# Fitting a minibinder to bacterial glutamyl-tRNA amidotransferase

The binder covered a mostly helical patch near the C-terminal end of this glutamyl-tRNA amidotransferase sequence, where methionines, valines and small residues lay among lysines and aspartates.

Target: MPSEIYVKIQNDLKRALKSGDSFVSGALRYIVSEIKNAEIELRVTKEELSDDKVLRVLSKQAKQREDSIAEFRRGNRADLVEKEEKELAIIKSYMPKGLSEVEIKALVQEAVSETGASAPADMGKVMKVLMPKVAGKADGKMVADKVKELLSS

Starting binder: GPLSPREEEEARERAEEKRRLLKDPGFRARRRAAFGDDLSEDEVDLYLRFAFEVLEAAQGVLPTASEMDAFMEWARRLDRQ

Here is the predicted structure of the unmutated complex.
């Protein structure tokens, strides 16, 4: 199956080029280049470029930007920090919040058990425990759906 | 089905209120208190945006300030002995 994330990145690159946004198009061009390198390696092993493979490339790129940000902060280079943060934001915009559906379900089940929640009225109690574990790492709609699912059964 | 013109206006009003609340120092301070005093500004922002996502998913529309306050106060109240 072709990667929907990769298609979105390619379309966004086309739009950035047409609009003359040189910062965004430069960042997306680099990301596309790294995905193409990964795609070449997958063809050697006869694997397809899936969303999962694209996300692995994006995760590596995000990690590199985070490392650079830490180094530039230690060097008091706020100008370079700002640039790297903008690039990191672009990369992260294509990534889910980090947790898989299976992981989210497990965390939700754990939080429901820990709080003793048994009804939809208990959602606030569950979310207080869940918030630090899932915020920034999971889609809020998916978390809400799983909590409602468990509290309604 | 697609939103009616009135429903679209209400959705726009709620989105504008969300943007205002995310910048409101009083609203942010109340949310920091609900989740812990030691949160950085980035953590407060993260938790607020996530709470909006969760409540929107639960009720089908973005929450108002009152609905956000009720959600956060409810969470605090349940922690008390």
């Amino acid at each position: 199956m072709p990667s929907e994330i990769y298609v979105k990145i390619q379309n966004d690159l086309k739009r950035a080029l047409k609009s003359g946004d040189s910062f965004v198009s430069g960042a997306l061009r680099y990301i596309v280049s790294e995905i193409k390198n990964a795609e070449i390696e997958l063809r050697v092993t006869k694997e397809e470029l899936s969303d999962d493979k694209v996300l692995r490339v994006l995760s590596k790129q995000a990690k590199q930007r985070e490392d650079s940000i830490a180094e530039f902060r230690r060097g008091n280079r706020a100008d370079l920090v700002e640039k790297e943060e903008k690039e990191l934001a672009i990369i992260k915009s294509y990534m889910p919040k980090g947790l898989s559906e299976v992981e989210i379900k497990a965390l939700v089940q754990e939080a429901v058990s820990e709080t003793g929640a048994s009804a939809p009225a208990d959602m606030g109690k569950v979310m207080k425990v869940l918030m630090p574990k899932v915020a920034g790492k999971a889609d809020g709609k998916m978390v809400a759906d799983k909590v409602k699912e468990l509290l309604s059964s | 089905g697609p939103l009616s013109p009135r429903e679209e206006e209400e959705a726009r009003e709620r989105a504008e209120e969300k943007r205002r609340l995310l910048k409101d120092p009083g609203f942010r301070a109340r949310r920091r208190a609900a989740f812990g005093d030691d949160l950085s500004e980035d953590e407060v922002d993260l938790y607020l945006r996530f709470a909006f996502e969760v409540l929107e998913a639960a009720q089908g529309v973005l929450p108002t300030a009152s609905e956000m306050d009720a959600f956060m106060e409810w969470a605090r109240r349940l922690d008390r002995q």

The binder had 81 residues, so numbers above that always belong to the target; lower ones are the binder's unless stated. All structures and binding changes here were computed, and none was measured in a lab.

## Trial 1: A51W and W74D

A51, in binder helix 3, only grazed the target's M131, while W74, in helix 4, lay against D122 and G124. The A51W/W74D variant was predicted to bind far more tightly than the start and became the running best.

W51 reached G124, M127 and M131, although F35 lost M131 and F71 lost M127. Despite the nearby negative charge of D122, D74 hydrogen-bonded to the backbone of G124 and K125 and formed a salt bridge with K125. This trial alone could not apportion credit between the swaps.

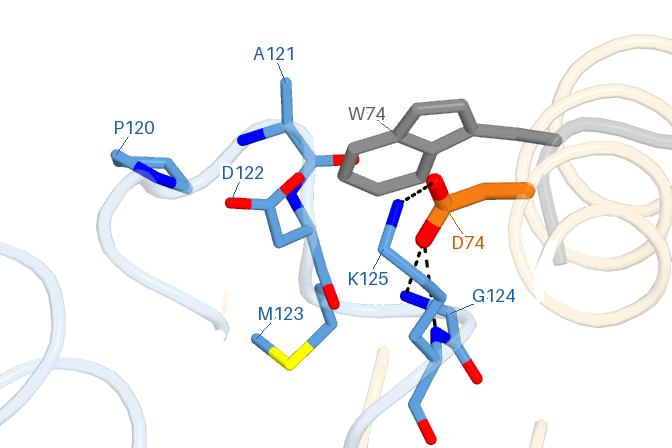
W74D beside target residues P120 to K125, with the old side chain gray, the new one orange and the target blue. In every panel, a dashed line is a polar contact in that particular model; only those that persist from model to model count as bonds in the text.

## Trial 2: Y47K

Y47, in helix 3, rested on M131, P132 and A135. With Y47K applied, predicted binding went down sharply, so tyrosine stayed. The variant could not be placed reliably on the target; a charge probably suited this nonpolar patch poorly.

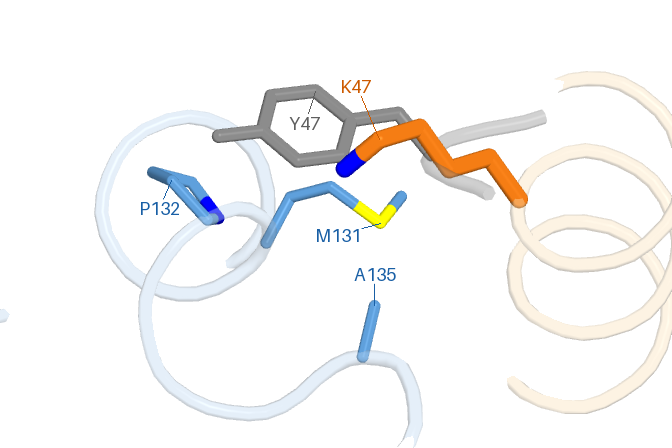
Y47K with target M131, P132 and A135.

## Trial 3: E53Y

E53, in helix 3, hydrogen-bonded to the backbone of G140, close to negatively charged D139. In the prediction, E53Y seemed to bind far less strongly than the running best, and it was dropped. No dependable complex emerged, but the ring may have been too bulky so near the target backbone.

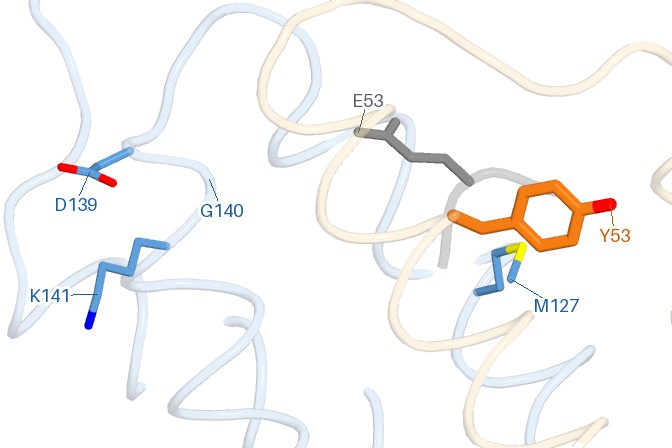
E53Y with target M127, D139, G140 and K141.

## Trial 4: W51A

This swap restored alanine where W51 had touched G124, M127 and M131. Here W51A raised predicted binding and was kept.

A51 hardly reached M131, but F35 settled against K128 and M131 and F71 against G124, while F50 lost V143. The tryptophan had perhaps crowded its neighbours. The running best now differed from the start only by W74D, which therefore accounted for the gain so far.

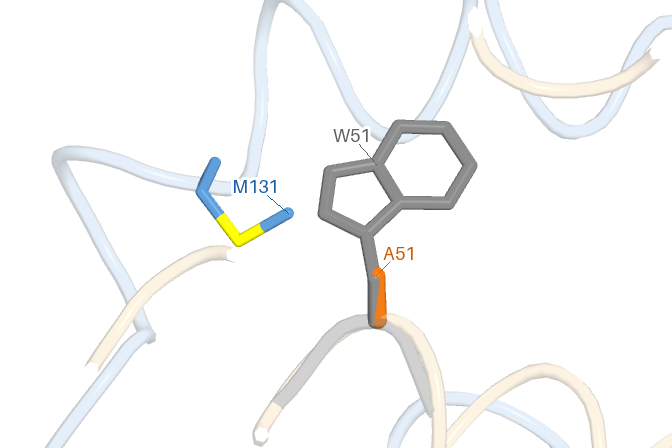
W51A beside target M131, with the previous binder superimposed on the new pose.

## Trial 5: R31F

R31, in helix 2, had no lasting contact with the target. Once the binder acquired R31F, the modelled complex was more stable, and the swap was carried forward.

F31 only brushed M131, but F35 gained M127 and V54 gained V143. Contacts from K18, R19 and D42 to target D67, E71 and K60, respectively, disappeared. The phenylalanine may have helped indirectly by organizing nearby nonpolar side chains.

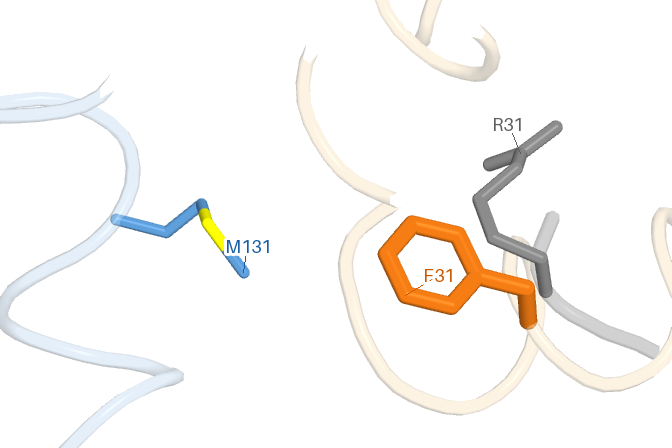
R31F with target M131.

## Trial 6: Y47I

Y47 still spanned M131, P132 and A135. Built from the running best, the Y47I variant was the weaker predicted binder and was set aside. Isoleucine touched only M131, suggesting that a nonpolar side chain also needed the ring's reach. Elsewhere, A58 gained contact with K148 and F35 lost M127.

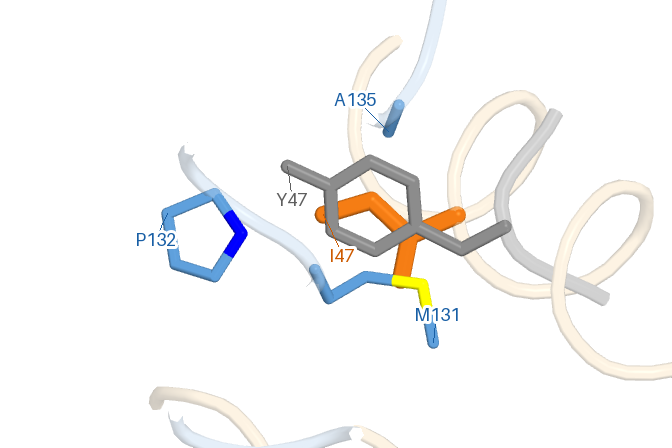
Y47I with target M131, P132 and A135.

## Trial 7: A34I

A34, in helix 2, hydrogen-bonded through its backbone to K128. The A34I variant was predicted to bind about as tightly as the running best and was not kept.

I34 only skimmed K128 and F35 lost M127, while K18, R19 and R49 picked up target D67, E71 and K63. These shifts may have cancelled out.

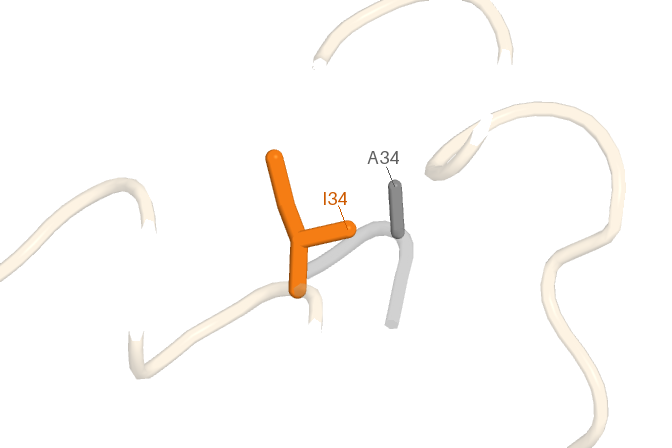
A34I, with no target residue near enough to draw.

## Trial 8: D42E and L78A

D42, in helix 3, grazed target K60, and L78, in helix 4, lay against T115, K125 and K128. With both swaps applied, computed binding stayed flat, and neither was retained.

E42 found no regular partner, A78 kept only K125, and A75 lost K128. The leucine's wider coverage appeared dispensable, at least in this pairing.

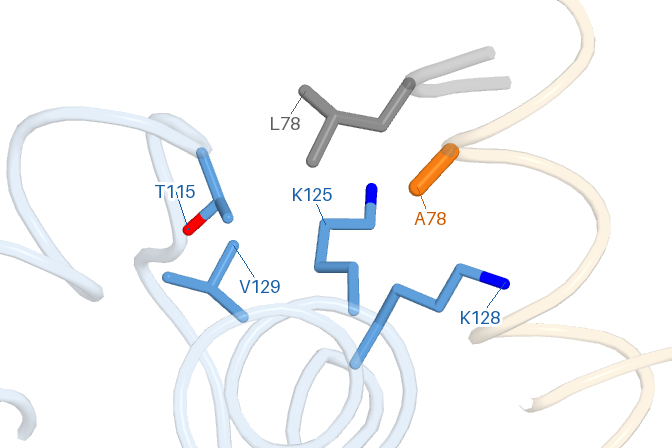
L78A with target T115, K125, K128 and V129.

## Trial 9: R19N

R19, in helix 1, had no persistent target contact in the running best. The modelled R19N variant seemed to bind about as strongly, so arginine stayed. Asparagine found no partner either, which probably explained the indifference, although F50 gained A138.

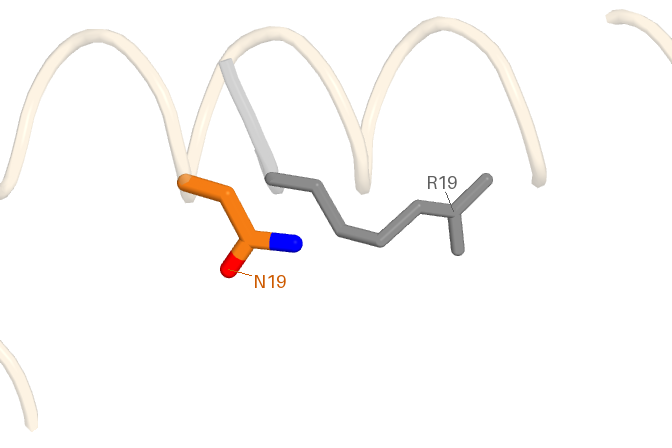
R19N, with no target residue within drawing range.

## Trial 10: D74S and R77E

D74 bonded to the backbone of G124 and K125 and paired with K125's charge, while R77, also in helix 4, put a positive charge near that lysine. Here the two swaps kept predicted binding steady and were not adopted.

S74 hydrogen-bonded to the backbone of A121, G124 and K125, and E77 took over the salt bridge. The pair apparently shared the aspartate's jobs, though neither swap was tested alone.

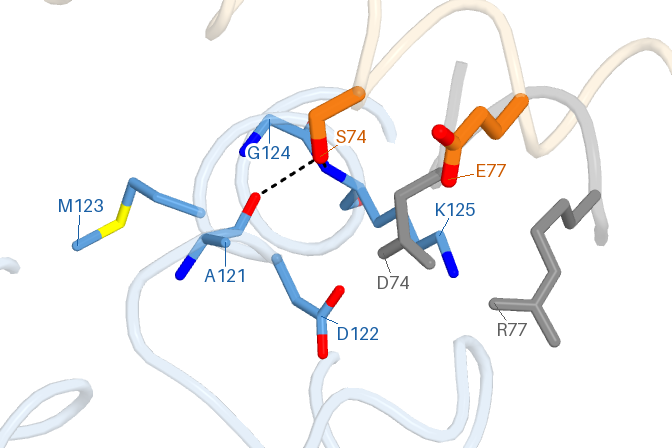
D74S and R77E with target residues A121 to K125.

## Trial 11: F50W

F50, in helix 3, sat among M127, M131, V134, A135, G140 and V143. With F50W, the complex was predicted to be less stable, so phenylalanine remained.

W50 gained A138 but lost both methionines. E53 also lost its hydrogen bond to G140, and V54 its contact with V143. The larger ring probably could not sit the same way and disturbed its neighbours.

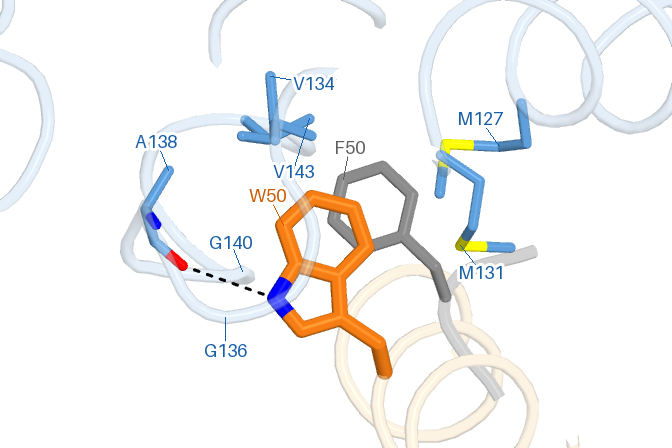
F50W among target residues including M127, M131, V134, A138 and V143.

## Trial 12: D79W

D79, in helix 4, formed a salt bridge with K128. The D79W variant was computed to be neither stronger nor weaker than the running best and was left behind. W79 just reached E114, while the backbone of A75 hydrogen-bonded to K128, possibly making up for the lost bridge.

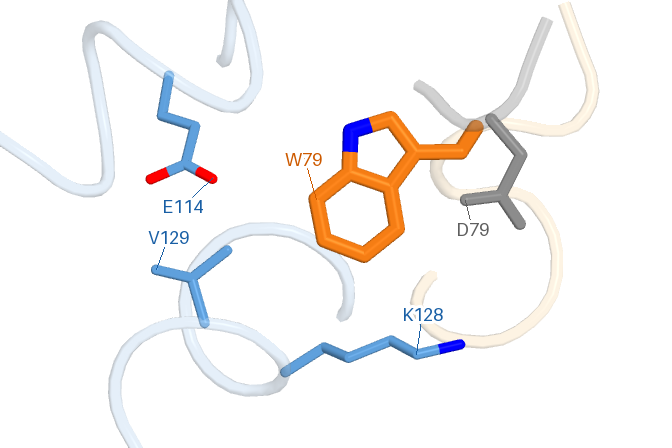
D79W with target E114, K128 and V129.

## Trial 13: F35I

F35, in helix 2, touched M127, K128 and M131. The F35I variant was expected to bind about as tightly as the running best, which stood. I35 kept only K128, so the methionine contacts at this position seemed less important than trials 4 and 5 had suggested.

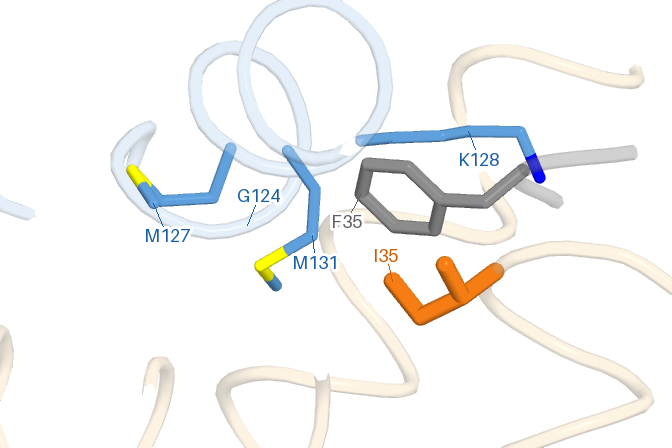
F35I with target G124, M127, K128 and M131.

## Trial 14: K18R

K18, in helix 1, did not consistently touch the target. When K18R was applied, predicted binding stayed level, and lysine was retained. Arginine preserved the charge and likewise lacked a stable partner, so little probably changed beyond F50 reaching A138.

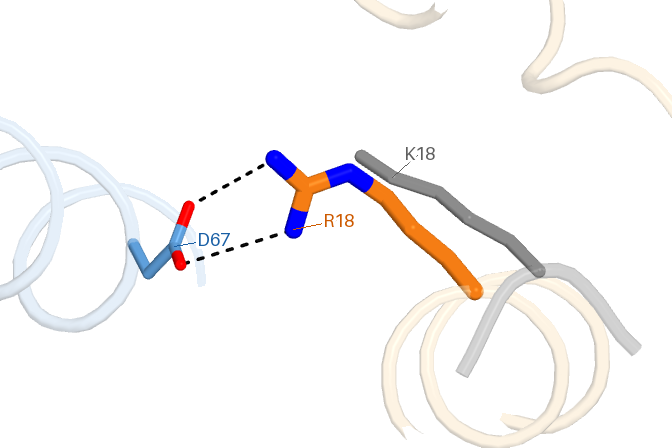
K18R with target D67.

## Trial 15: D79E

D79 was still paired with K128. By prediction, D79E seemed to bind about as strongly as the running best and was not taken up. Glutamate kept the salt bridge, suggesting room for either length of acid. R77 no longer sat close to K125, with no evident benefit.

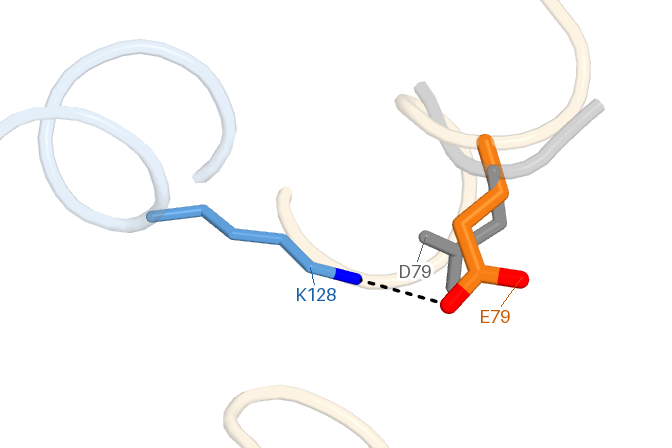
D79E with target K128.

## Trial 16: Y47V

This swap put valine where Y47 had covered M131, P132 and A135. Here Y47V lowered modelled binding and was discarded.

Like isoleucine, valine reached only M131. In addition, L46 lost A135, V54 lost V143 and L78 lost T115. Again, a short branched side chain seemed unable to cover the patch.

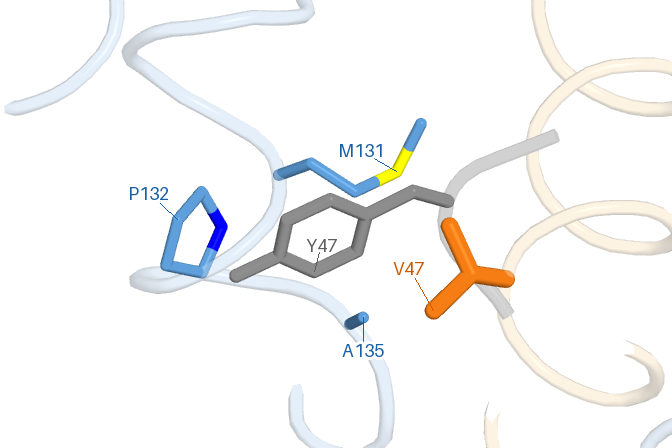
Y47V with target M131, P132 and A135.

## Trial 17: E53N

E53 lay against G140 and bonded to its backbone, near D139. With E53N, the predicted complex was as stable as before, and glutamate stayed.

N53 made no sustained contact. Losing the hydrogen bond may have been offset by relief from D139's repulsion, which would point to bulk as tyrosine's problem in trial 3.

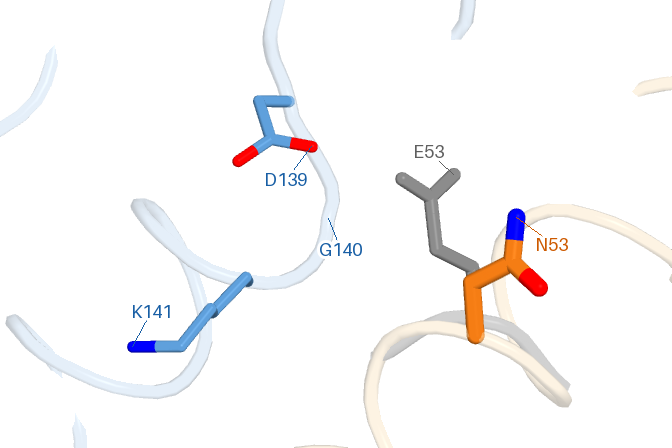
E53N with target D139, G140 and K141.

## Trial 18: L46E and D69E

L46, in helix 3, touched A135, whereas D69, in helix 4, had no regular target partner. The double variant was predicted to be neither the stronger nor the weaker binder, and the running best was unchanged. E46 still met A135, plausibly through its methylene groups, and E69 remained unengaged.

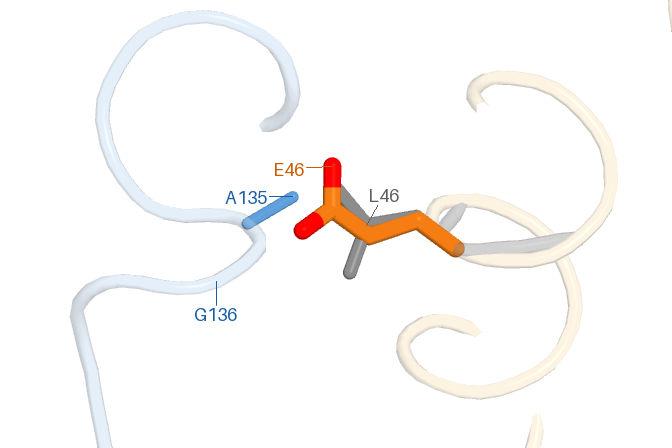
L46E with target A135 and G136.

## The best design and what the target wants

The best design was that of trial 5, carrying R31F and W74D. It had a confidently modelled interface and was predicted to bind far more tightly than the start.

Final binder: GPLSPREEEEARERAEEKRRLLKDPGFRARFRAAFGDDLSEDEVDLYLRFAFEVLEAAQGVLPTASEMDAFMEDARRLDRQ

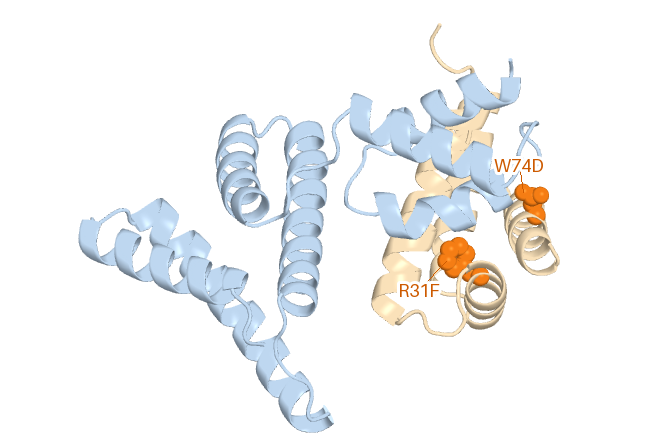
The whole final complex, with the target pale blue, the binder pale orange and the R31F and W74D side chains as orange spheres.

The predictions favored a nonpolar centre on binder helix 3: tyrosine at 47 across target M131, P132 and A135, phenylalanine at 50 against M127 and M131, and alanine rather than tryptophan at 51. V54 and F71 added nonpolar contacts but were never varied. At 31, phenylalanine was preferred to arginine.

At 74, they favored a small polar side chain bonding to the backbone of G124 and K125, with an acid available for K125. Aspartate supplied both, and serine with glutamate at 77 did about as well.

The swaps tried at 18, 19, 34, 35, 42, 46, 69, 78 and 79 made little predicted difference, as did asparagine at 53. The changes to avoid, by these predictions, were lysine at 47 and tyrosine at 53 above all, along with short branched residues at 47 and tryptophan at 50 or 51.